# Designing an antibody against a ParE-like toxin

A glutamate juts from a helix of the target, ringed by hydrogen-bonding side chains from the starting antibody's heavy chain. The target is a ParE-like toxin of a type II ParDE toxin-antitoxin system from Betaproteobacteria, and the binder is an antibody Fv. Nothing here was measured: all structures and outcomes are computed predictions.

Target sequence: MKRVRFHEAARDELIHEVLYYKSISAALGERFMAAVEQAVQLAAEFPAMGSPYRHGTRRCFPRKFPFSVVYVEREDEIHVLALAPDSRKPGYWRARRNDG

Starting design: VH: EVQLLESGGGLVQPGGSLRLSCAASGFTISDVNMSWVRQAPGKGLEWVSSITYIFGSPYYADSVKGRFTISRDNSKNTLYLQMNSLRAEDTAVYYCARFPGTTYASSSSKPVWGQGTTVTVSS VL: QAVLTQPASLSASPGASASLTCTLRSGFSVGDDVIYWYQQKPGSPPQYLLRYFSDEFKQQGSGVPSRFSGSKDASANAGILLISGLQSEDEADYYCMIRDGGGYVFGGGTKLTVL

Here is the predicted structure of the unmutated complex.
């Protein structure tokens, strides 16, 4: 069955950023988590709608937060490779594409 | 066949508590976003709460935050809504719904609604 | 927070078309959202009709006739449900919905009368 799967490093990035926003306020942490989930759900509903990106990936954008959700569509799943801050070098997640 | 069956509604005094159940069949509830939606008599639909499939994150409408708790028991394939500190304005038919957000983007992601269970909060 | 506004009622003749609008509050763009549509008849739960993001990205509900279709009017910031070839069975309440963060928002609903 197809699903949304986060690469372990992408999950770590999400946890780190959620904790950062929660340290500002509980409400902001909740909004950030919800924005990421909404972006991933849109990619899961319509995988080809995400913008083409580096190394055969696509990306979608949590609303009002400076991040990209970088993913690939595989046969039975959406594989999220990164929650990439806008400030970080594009493609730093390249090796994760080959981690099953 | 996909089905959702709500139960646990009834008459309760203001300040009281109820727990609603929604038994799901034909799909796995942890693979999709599950929601509670209510409809007061003669009124429109109001989203109450959801639990997401990605991280199991619970979300609540502002009108119920702090009073209602959504949960699921994956071994029983059942969704719950614990409702505390009930008020007259919580009187409604409560629907269990499978909403968009599935482990697969195409064929199993269609919304499905239960038949509803009625909650009446009255002195 | 998002708000969806629908006209409370709409009347149309059998065989005609009805265009049901679902307008997003200022500060939100209909172009960013998947618009979901539900039909509800008296005494029954809502039923899923369709969802629409664009002509490329849309989905019809199971068993929903093709005379039901979705679109968007960017200038009015609105989702649209078009029902062509109206039949008496189309008389119902119609709700639009979007996802807003971790939650969902419904419009107030439109009662369609087929006269």
């Amino acid at each position: 069955m197809k699903r949304v799967r986060f690469h372990e490093a992408a999950r770590d990035e999400l946890i780190h950023e959620v904790l950062y926003y929660k340290s500002i306020s509980a409400a902001l942490g909740e909004r950030f988590m919800a924005a990421v989930e909404q972006a991933v759900q849109l990619a899961a509903e319509f995988p080809a709608m995400g913008s083409p990106y580096r190394h055969g990936t696509r990306r979608c954008f949590p609303r009002k937060f400076p991040f990209s959700v970088v993913y690939v569509e595989r046969e039975d799943e959406i594989h999220v490779l990164a929650l990439a801050p806008d400030s970080r070098k594009p493609g730093y997640w390249r090796a994760r594409r080959n981690d099953g | 066949e996909v089905q959702l069956l709500e139960s646990g509604g009834g008459l309760v005094q203001p300040g009281g508590s109820l727990r609603l159940s929604c038994a799901a069949s034909g799909f796995t509830i942890s693979d999709v976003n599950m929601s509670w939606v209510r409809q007061a008599p003669g009124k429109g639909l109001e989203w109450v709460s959801s639990i997401t499939y990605i991280f199991g994150s619970p979300y609540y409408a502002d009108s119920v935050k702090g009073r209602f708790t959504i949960s699921r028991d994956n071994s029983k394939n059942t969704l719950y809504l614990q409702m505390n500190s009930l008020r007259a304005e919580d009187t409604a038919v409560y629907y269990c719904a499978r909403f968009p957000g599935t482990t697969y983007a195409s064929s199993s992601s269609k919304p499905v609604w239960g038949q509803g269970t009625t909650v009446t909060v009255s002195s | 927070q998002a708000v969806l506004t629908q006209p409370a009622s709409l009347s149309a003749s059998p065989g005609a078309s009805a265009s049901l609008t679902c307008t997003l509050r200022s500060g939100f763009s209909v172009g960013d959202d998947v618009i979901y549509w539900y039909q509800q008849k008296p005494g029954s739960p809502p039923q899923y009709l369709l969802r629409y993001f664009s002509d490329e990205f849309k989905q019809q509900g199971s068993g929903v006739p093709s005379r039901f279709s979705g679109s968007k009017d960017a200038s009015a910031n609105a989702g649209i449900l078009l029902i062509s070839g109206l039949q008496s069975e189309d008389e119902a309440d119609y709700y639009c919905m979007i996802r807003d963060g971790g939650g969902y928002v419904f419009g107030g609903g439109t009662k369609l009368t087929v006269l």

Numbering runs sequentially along each chain. Residues marked heavy or light are the antibody's; all others, including that glutamate, Glu37, are the target's.

## Round 1

Heavy Pro111, in CDR-H3, has no lasting target contact. Does heavy Pro111→His give the target a stronger partner than the starting design?

Prediction: Yes, a stronger partner, and it becomes the running best. Histidine makes no lasting contact either, but heavy Ile54 now rests against Val4. Replacing a rigid proline may let the loops settle differently.

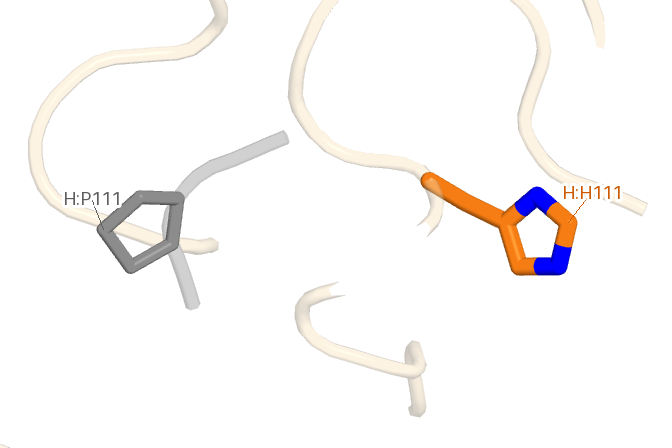
Heavy Pro111→His, with the old side chain gray and the new one orange; target residues, blue in close-ups, are too distant to appear here. Each close-up shows one of several predicted models, with close polar atoms joined by dashes; only those that persist from model to model count as bonds in the text.

## Round 2

Light Ser29, in CDR-L1, does not engage the target. True or false: relative to the running best, light Ser29→Asn would favor binding.

Prediction: False; binding would be about the same. Asparagine, also small and polar, finds no partner either and is not kept.

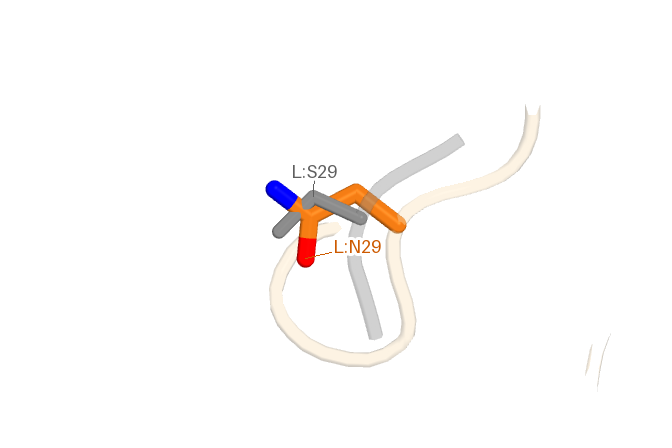
Light Ser29→Asn, with no target residue near enough to draw.

## Round 3

Heavy Asp31 in CDR-H1 forms a salt bridge with Arg3, while heavy Tyr104 in CDR-H3 grazes Met1 and Arg3. Does the heavy Asp31→Asn / heavy Tyr104→Lys variant hold the target more tightly?

Prediction: Seemingly not; its grip stays similar, and the running best stands. Neither new residue keeps a steady contact, which suggests that this salt bridge contributes little.

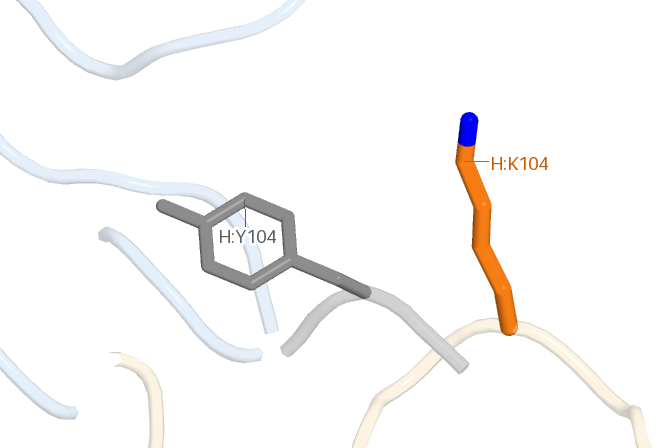
Heavy Tyr104→Lys, with no target residue in range.

## Round 4

Light Gly103, in CDR-L3, has no regular contact with the target. Would light Gly103→Asp make a stronger or a weaker candidate for binding?

Prediction: Stronger, it seems, and the substitution is carried forward. Aspartate also lacks a target partner, so contacts do not explain the gain. It might restrain a loop that glycine leaves flexible.

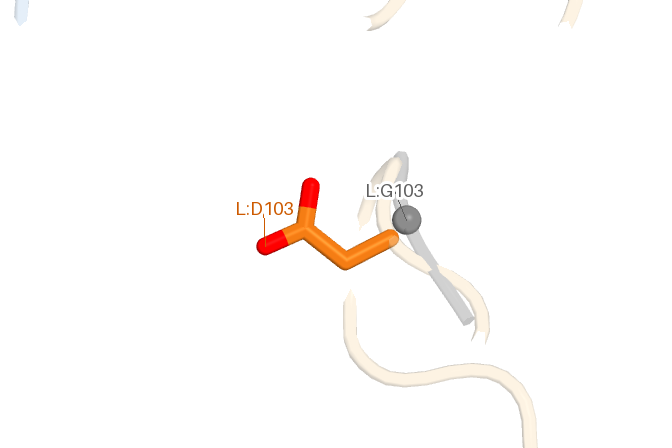
Light Gly103→Asp, too far from the target for any of its residues to appear.

## Round 5

Light Asp32 in CDR-L1 hydrogen-bonds to Arg63 through its own backbone, and light Lys58 in CDR-L2 brushes Phe46. Does light Asp32→Tyr / light Lys58→Tyr give the target a stronger partner?

Prediction: No, an equivalent one, so neither is kept. The tyrosines reproduce the old contacts, plausibly because a backbone bond and a glancing touch depend little on the side chain.

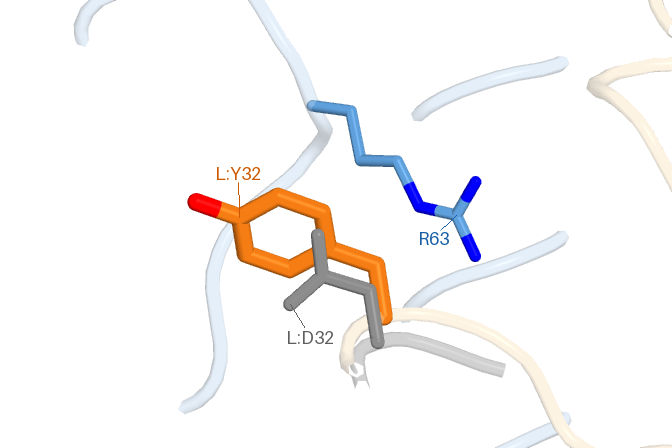
Light Asp32→Tyr beside target Arg63.

## Round 6

Heavy Ser57 in CDR-H2 skims Met33 and Glu37, and light Phe53 in CDR-L2 lies against Met49. True or false: heavy Ser57→Ala / light Phe53→Met would favor binding.

Prediction: True, and both join the running best. The new residues touch the same partners, leaving the gain unexplained. Alanine sheds a hydroxyl and methionine offers a more flexible nonpolar surface, but this round cannot credit either alone.

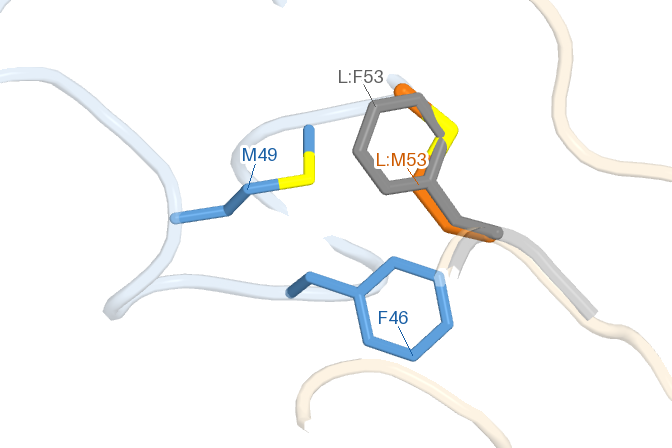
Light Phe53→Met with target Phe46 and Met49.

## Round 7

Heavy Tyr53 in CDR-H2 rests on Met1 and Val4 and hydrogen-bonds to the Lys2 backbone. Light Arg99 in CDR-L3 forms a salt bridge with Glu37 and lies along Gln38 and Gln41, hydrogen-bonding to both. Does the heavy Tyr53→Arg / light Arg99→Gln variant hold on more tightly?

Prediction: Seemingly not; its grip loosens, and it is dropped. Heavy Arg53 retains Met1 and Lys2 but loses Val4, while light Gln99 keeps only Gln38. Light Val34 also leaves Phe46, and light Tyr36 loses its hydrogen bond to Glu45. Removing the positive charge beside Glu37 is a plausible cause, though either substitution could be responsible.

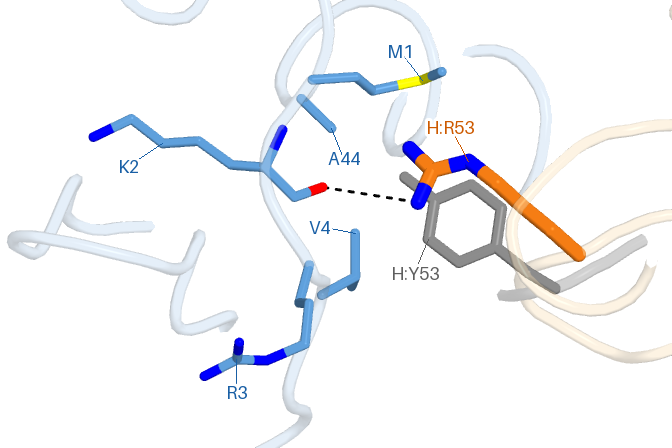
Heavy Tyr53→Arg among target Met1, Lys2, Arg3, Val4 and Ala44.

## Round 8

Heavy Thr103 in CDR-H3 bonds backbone to backbone with Met1, and light Met53 leans on Met49. Would heavy Thr103→Asp / light Met53→Phe make a stronger or a weaker candidate?

Prediction: Neither; it seems equivalent, and the running best stays. Aspartate sits against Met1 and hydrogen-bonds to its backbone, while the restored phenylalanine still meets Met49. That nonpolar patch apparently accepts methionine or phenylalanine.

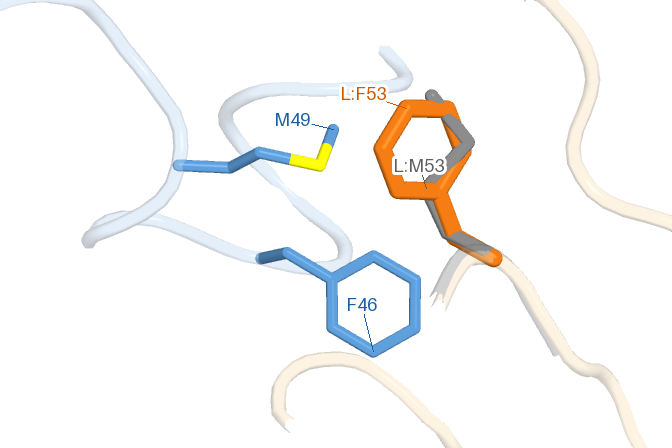
Light Met53→Phe with target Phe46 and Met49.

## Round 9

In the running best, neither heavy Tyr104 nor light Ser29 touches the target consistently. Does heavy Tyr104→Lys / light Ser29→Asn give the target a stronger partner?

Prediction: No, an equivalent one, and it is set aside. Both replacements stay unengaged, as in rounds 2 and 3, which probably explains the tolerance.

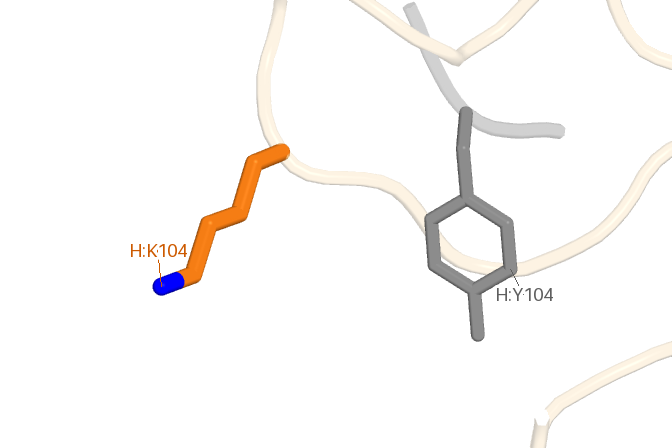
Heavy Tyr104→Lys, with the old binder overlaid on the new pose and no target residue nearby.

## Round 10

Heavy Thr102 in CDR-H3 just reaches Met1. Light Arg51, a framework residue, presses against Glu45 and Phe46 and forms a salt bridge with Glu45. True or false: heavy Thr102→Ser / light Arg51→Tyr would favor binding.

Prediction: False; it would strongly disfavor binding, and is discarded. Serine grazes Met1 and Glu45, while tyrosine keeps Phe46 but loses Glu45. Farther off, heavy Tyr53 releases Lys2 and Val4, and heavy Ile54 also leaves Val4. The missing salt bridge is the likeliest cause, although the substitutions are not separated here.

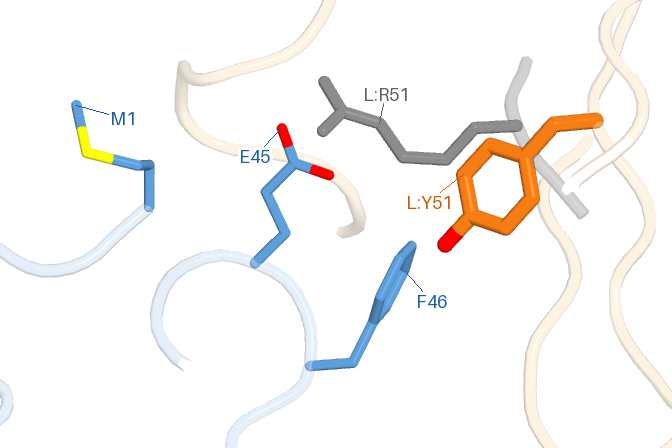
Light Arg51→Tyr with target Met1, Glu45 and Phe46.

## Round 11

Heavy Thr103 holds Met1 through a hydrogen bond between their backbones. Does the variant with heavy Thr103→Asp alone grip the target more tightly?

Prediction: Seemingly not; its grip stays similar, so threonine remains. Aspartate again lies against Met1 and bonds to its backbone, apparently an even trade. With round 8, this suggests that light Met53→Phe is neutral too, pointing indirectly to heavy Ser57→Ala for the gain in round 6.

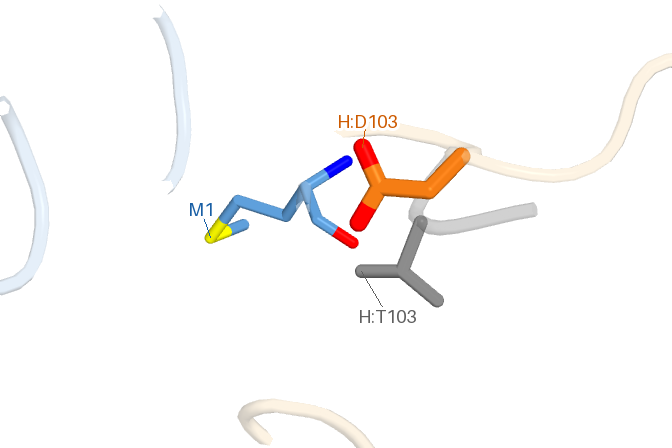
Heavy Thr103→Asp beside target Met1.

## Round 12

Heavy Gly56, in CDR-H2, makes only glancing contact with Glu37. Would heavy Gly56→Asn make a stronger or a weaker candidate?

Prediction: Neither; it seems equivalent, and glycine stays. Asparagine has no steady partner, but contacts shift around it. Heavy Ile54 reaches Phe6, heavy Phe55 reaches Val18, and heavy Tyr59 bonds to the Ala34 backbone. Meanwhile heavy Asn33 releases Gln41, and heavy Tyr53 releases Met1 and Lys2. Gains and losses may cancel.

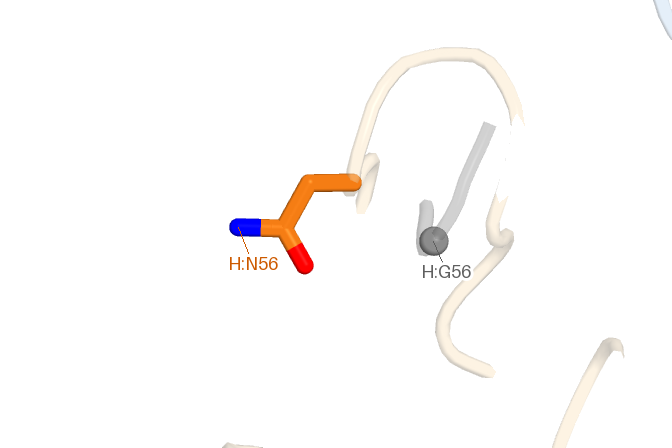
Heavy Gly56→Asn, with no target residue close enough to show.

## Round 13

Heavy Thr52 in CDR-H2 sits against Glu37 and hydrogen-bonds to it, while light Arg51 pairs with Glu45 and touches Phe46. Does heavy Thr52→His / light Arg51→Ile give the target a stronger partner?

Prediction: No, a far weaker one, and neither is kept. Histidine preserves the Glu37 contacts, but isoleucine retains only Phe46. Light Met53 gains Leu42, yet light Val34 leaves Phe46, and hydrogen bonds vanish between heavy Tyr53 and Lys2 and between heavy Phe55 and Glu37. Losing the Glu45 salt bridge is again the suspect, though the bulkier histidine may contribute.

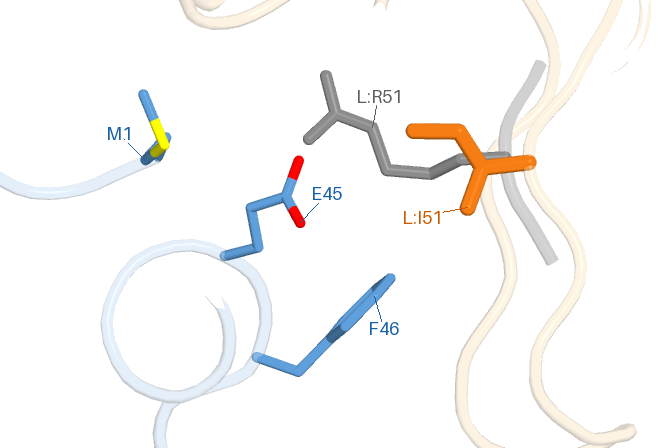
Light Arg51→Ile with target Met1, Glu45 and Phe46.

## Round 14

Light Arg51 offers its charge to Glu45 and its flank to Phe46. True or false: light Arg51→Leu on its own would favor binding.

Prediction: False; it would disfavor binding, so arginine stays. Leucine touches Phe46 but loses Glu45, and light Val34 slips off Phe46. Tyrosine, isoleucine and leucine all reach Phe46 without supplying a charge, which suggests that the salt bridge matters. The larger losses in rounds 10 and 13 may reflect side-chain shape or the accompanying substitutions.

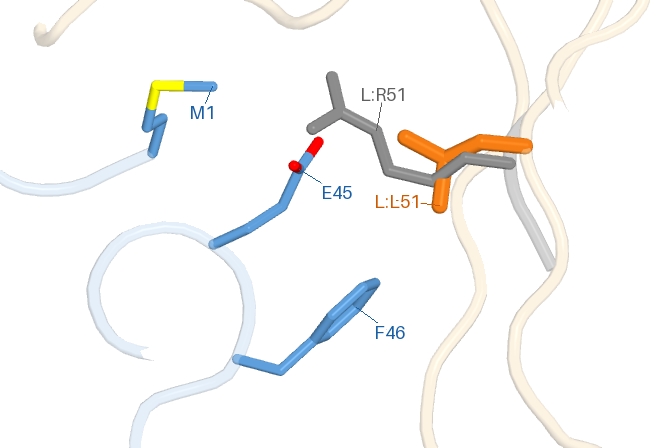
Light Arg51→Leu with target Met1, Glu45 and Phe46.

## Round 15

Light Arg99 spans Glu37, Gln38 and Gln41 on the target helix. Does the light Arg99→Thr variant hold on more tightly?

Prediction: Seemingly not; its grip loosens, and arginine is retained. Threonine hydrogen-bonds to Gln38 through backbone and side chain but loses Glu37 and Gln41. Like glutamine in round 7, it probably lacks the reach and charge needed here.

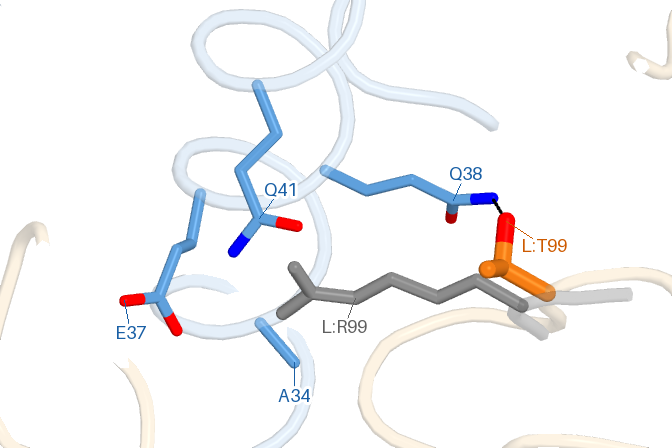
Light Arg99→Thr with target Ala34, Glu37, Gln38 and Gln41.

## The final design

The best design overall comes from round 6 and carries heavy Ser57→Ala / heavy Pro111→His / light Phe53→Met / light Gly103→Asp. It is predicted to bind far better than the start, with a confidently modelled interface.

Final sequence: VH: EVQLLESGGGLVQPGGSLRLSCAASGFTISDVNMSWVRQAPGKGLEWVSSITYIFGAPYYADSVKGRFTISRDNSKNTLYLQMNSLRAEDTAVYYCARFPGTTYASSSSKHVWGQGTTVTVSS VL: QAVLTQPASLSASPGASASLTCTLRSGFSVGDDVIYWYQQKPGSPPQYLLRYMSDEFKQQGSGVPSRFSGSKDASANAGILLISGLQSEDEADYYCMIRDGGDYVFGGGTKLTVL

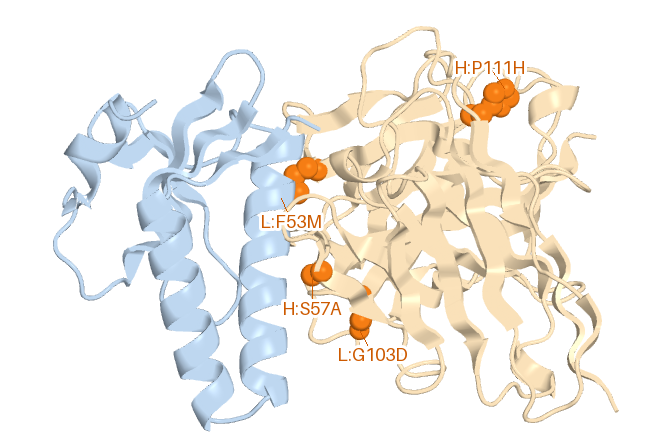
The final complex, with the target pale blue, the binder pale orange and side chains that differ from the start as orange spheres.

## What this target wants

The predictions favor long, positive side chains facing the helix glutamates: light Arg51 at Glu45, and light Arg99 at Glu37 and the neighboring glutamines. Avoid uncharged replacements there, since every variant carrying one is predicted to bind worse.

The modelled interface also uses the hydroxyls of heavy Thr52 and heavy Tyr59 at Glu37, and the negative charge of light Asp33 at Arg63. Aromatic and nonpolar side chains at heavy positions 53 to 55 cover the patch around Val4, Phe6 and Met33, while light positions 34, 53 and 57 cover Phe46 and Met49. Most of these are untested individually, though light position 53 appears to accept methionine or phenylalanine.

The predictions favor preserving this core and exploring loop positions at or beyond its edge, where many substitutions are neutral but some help without any new contact of their own.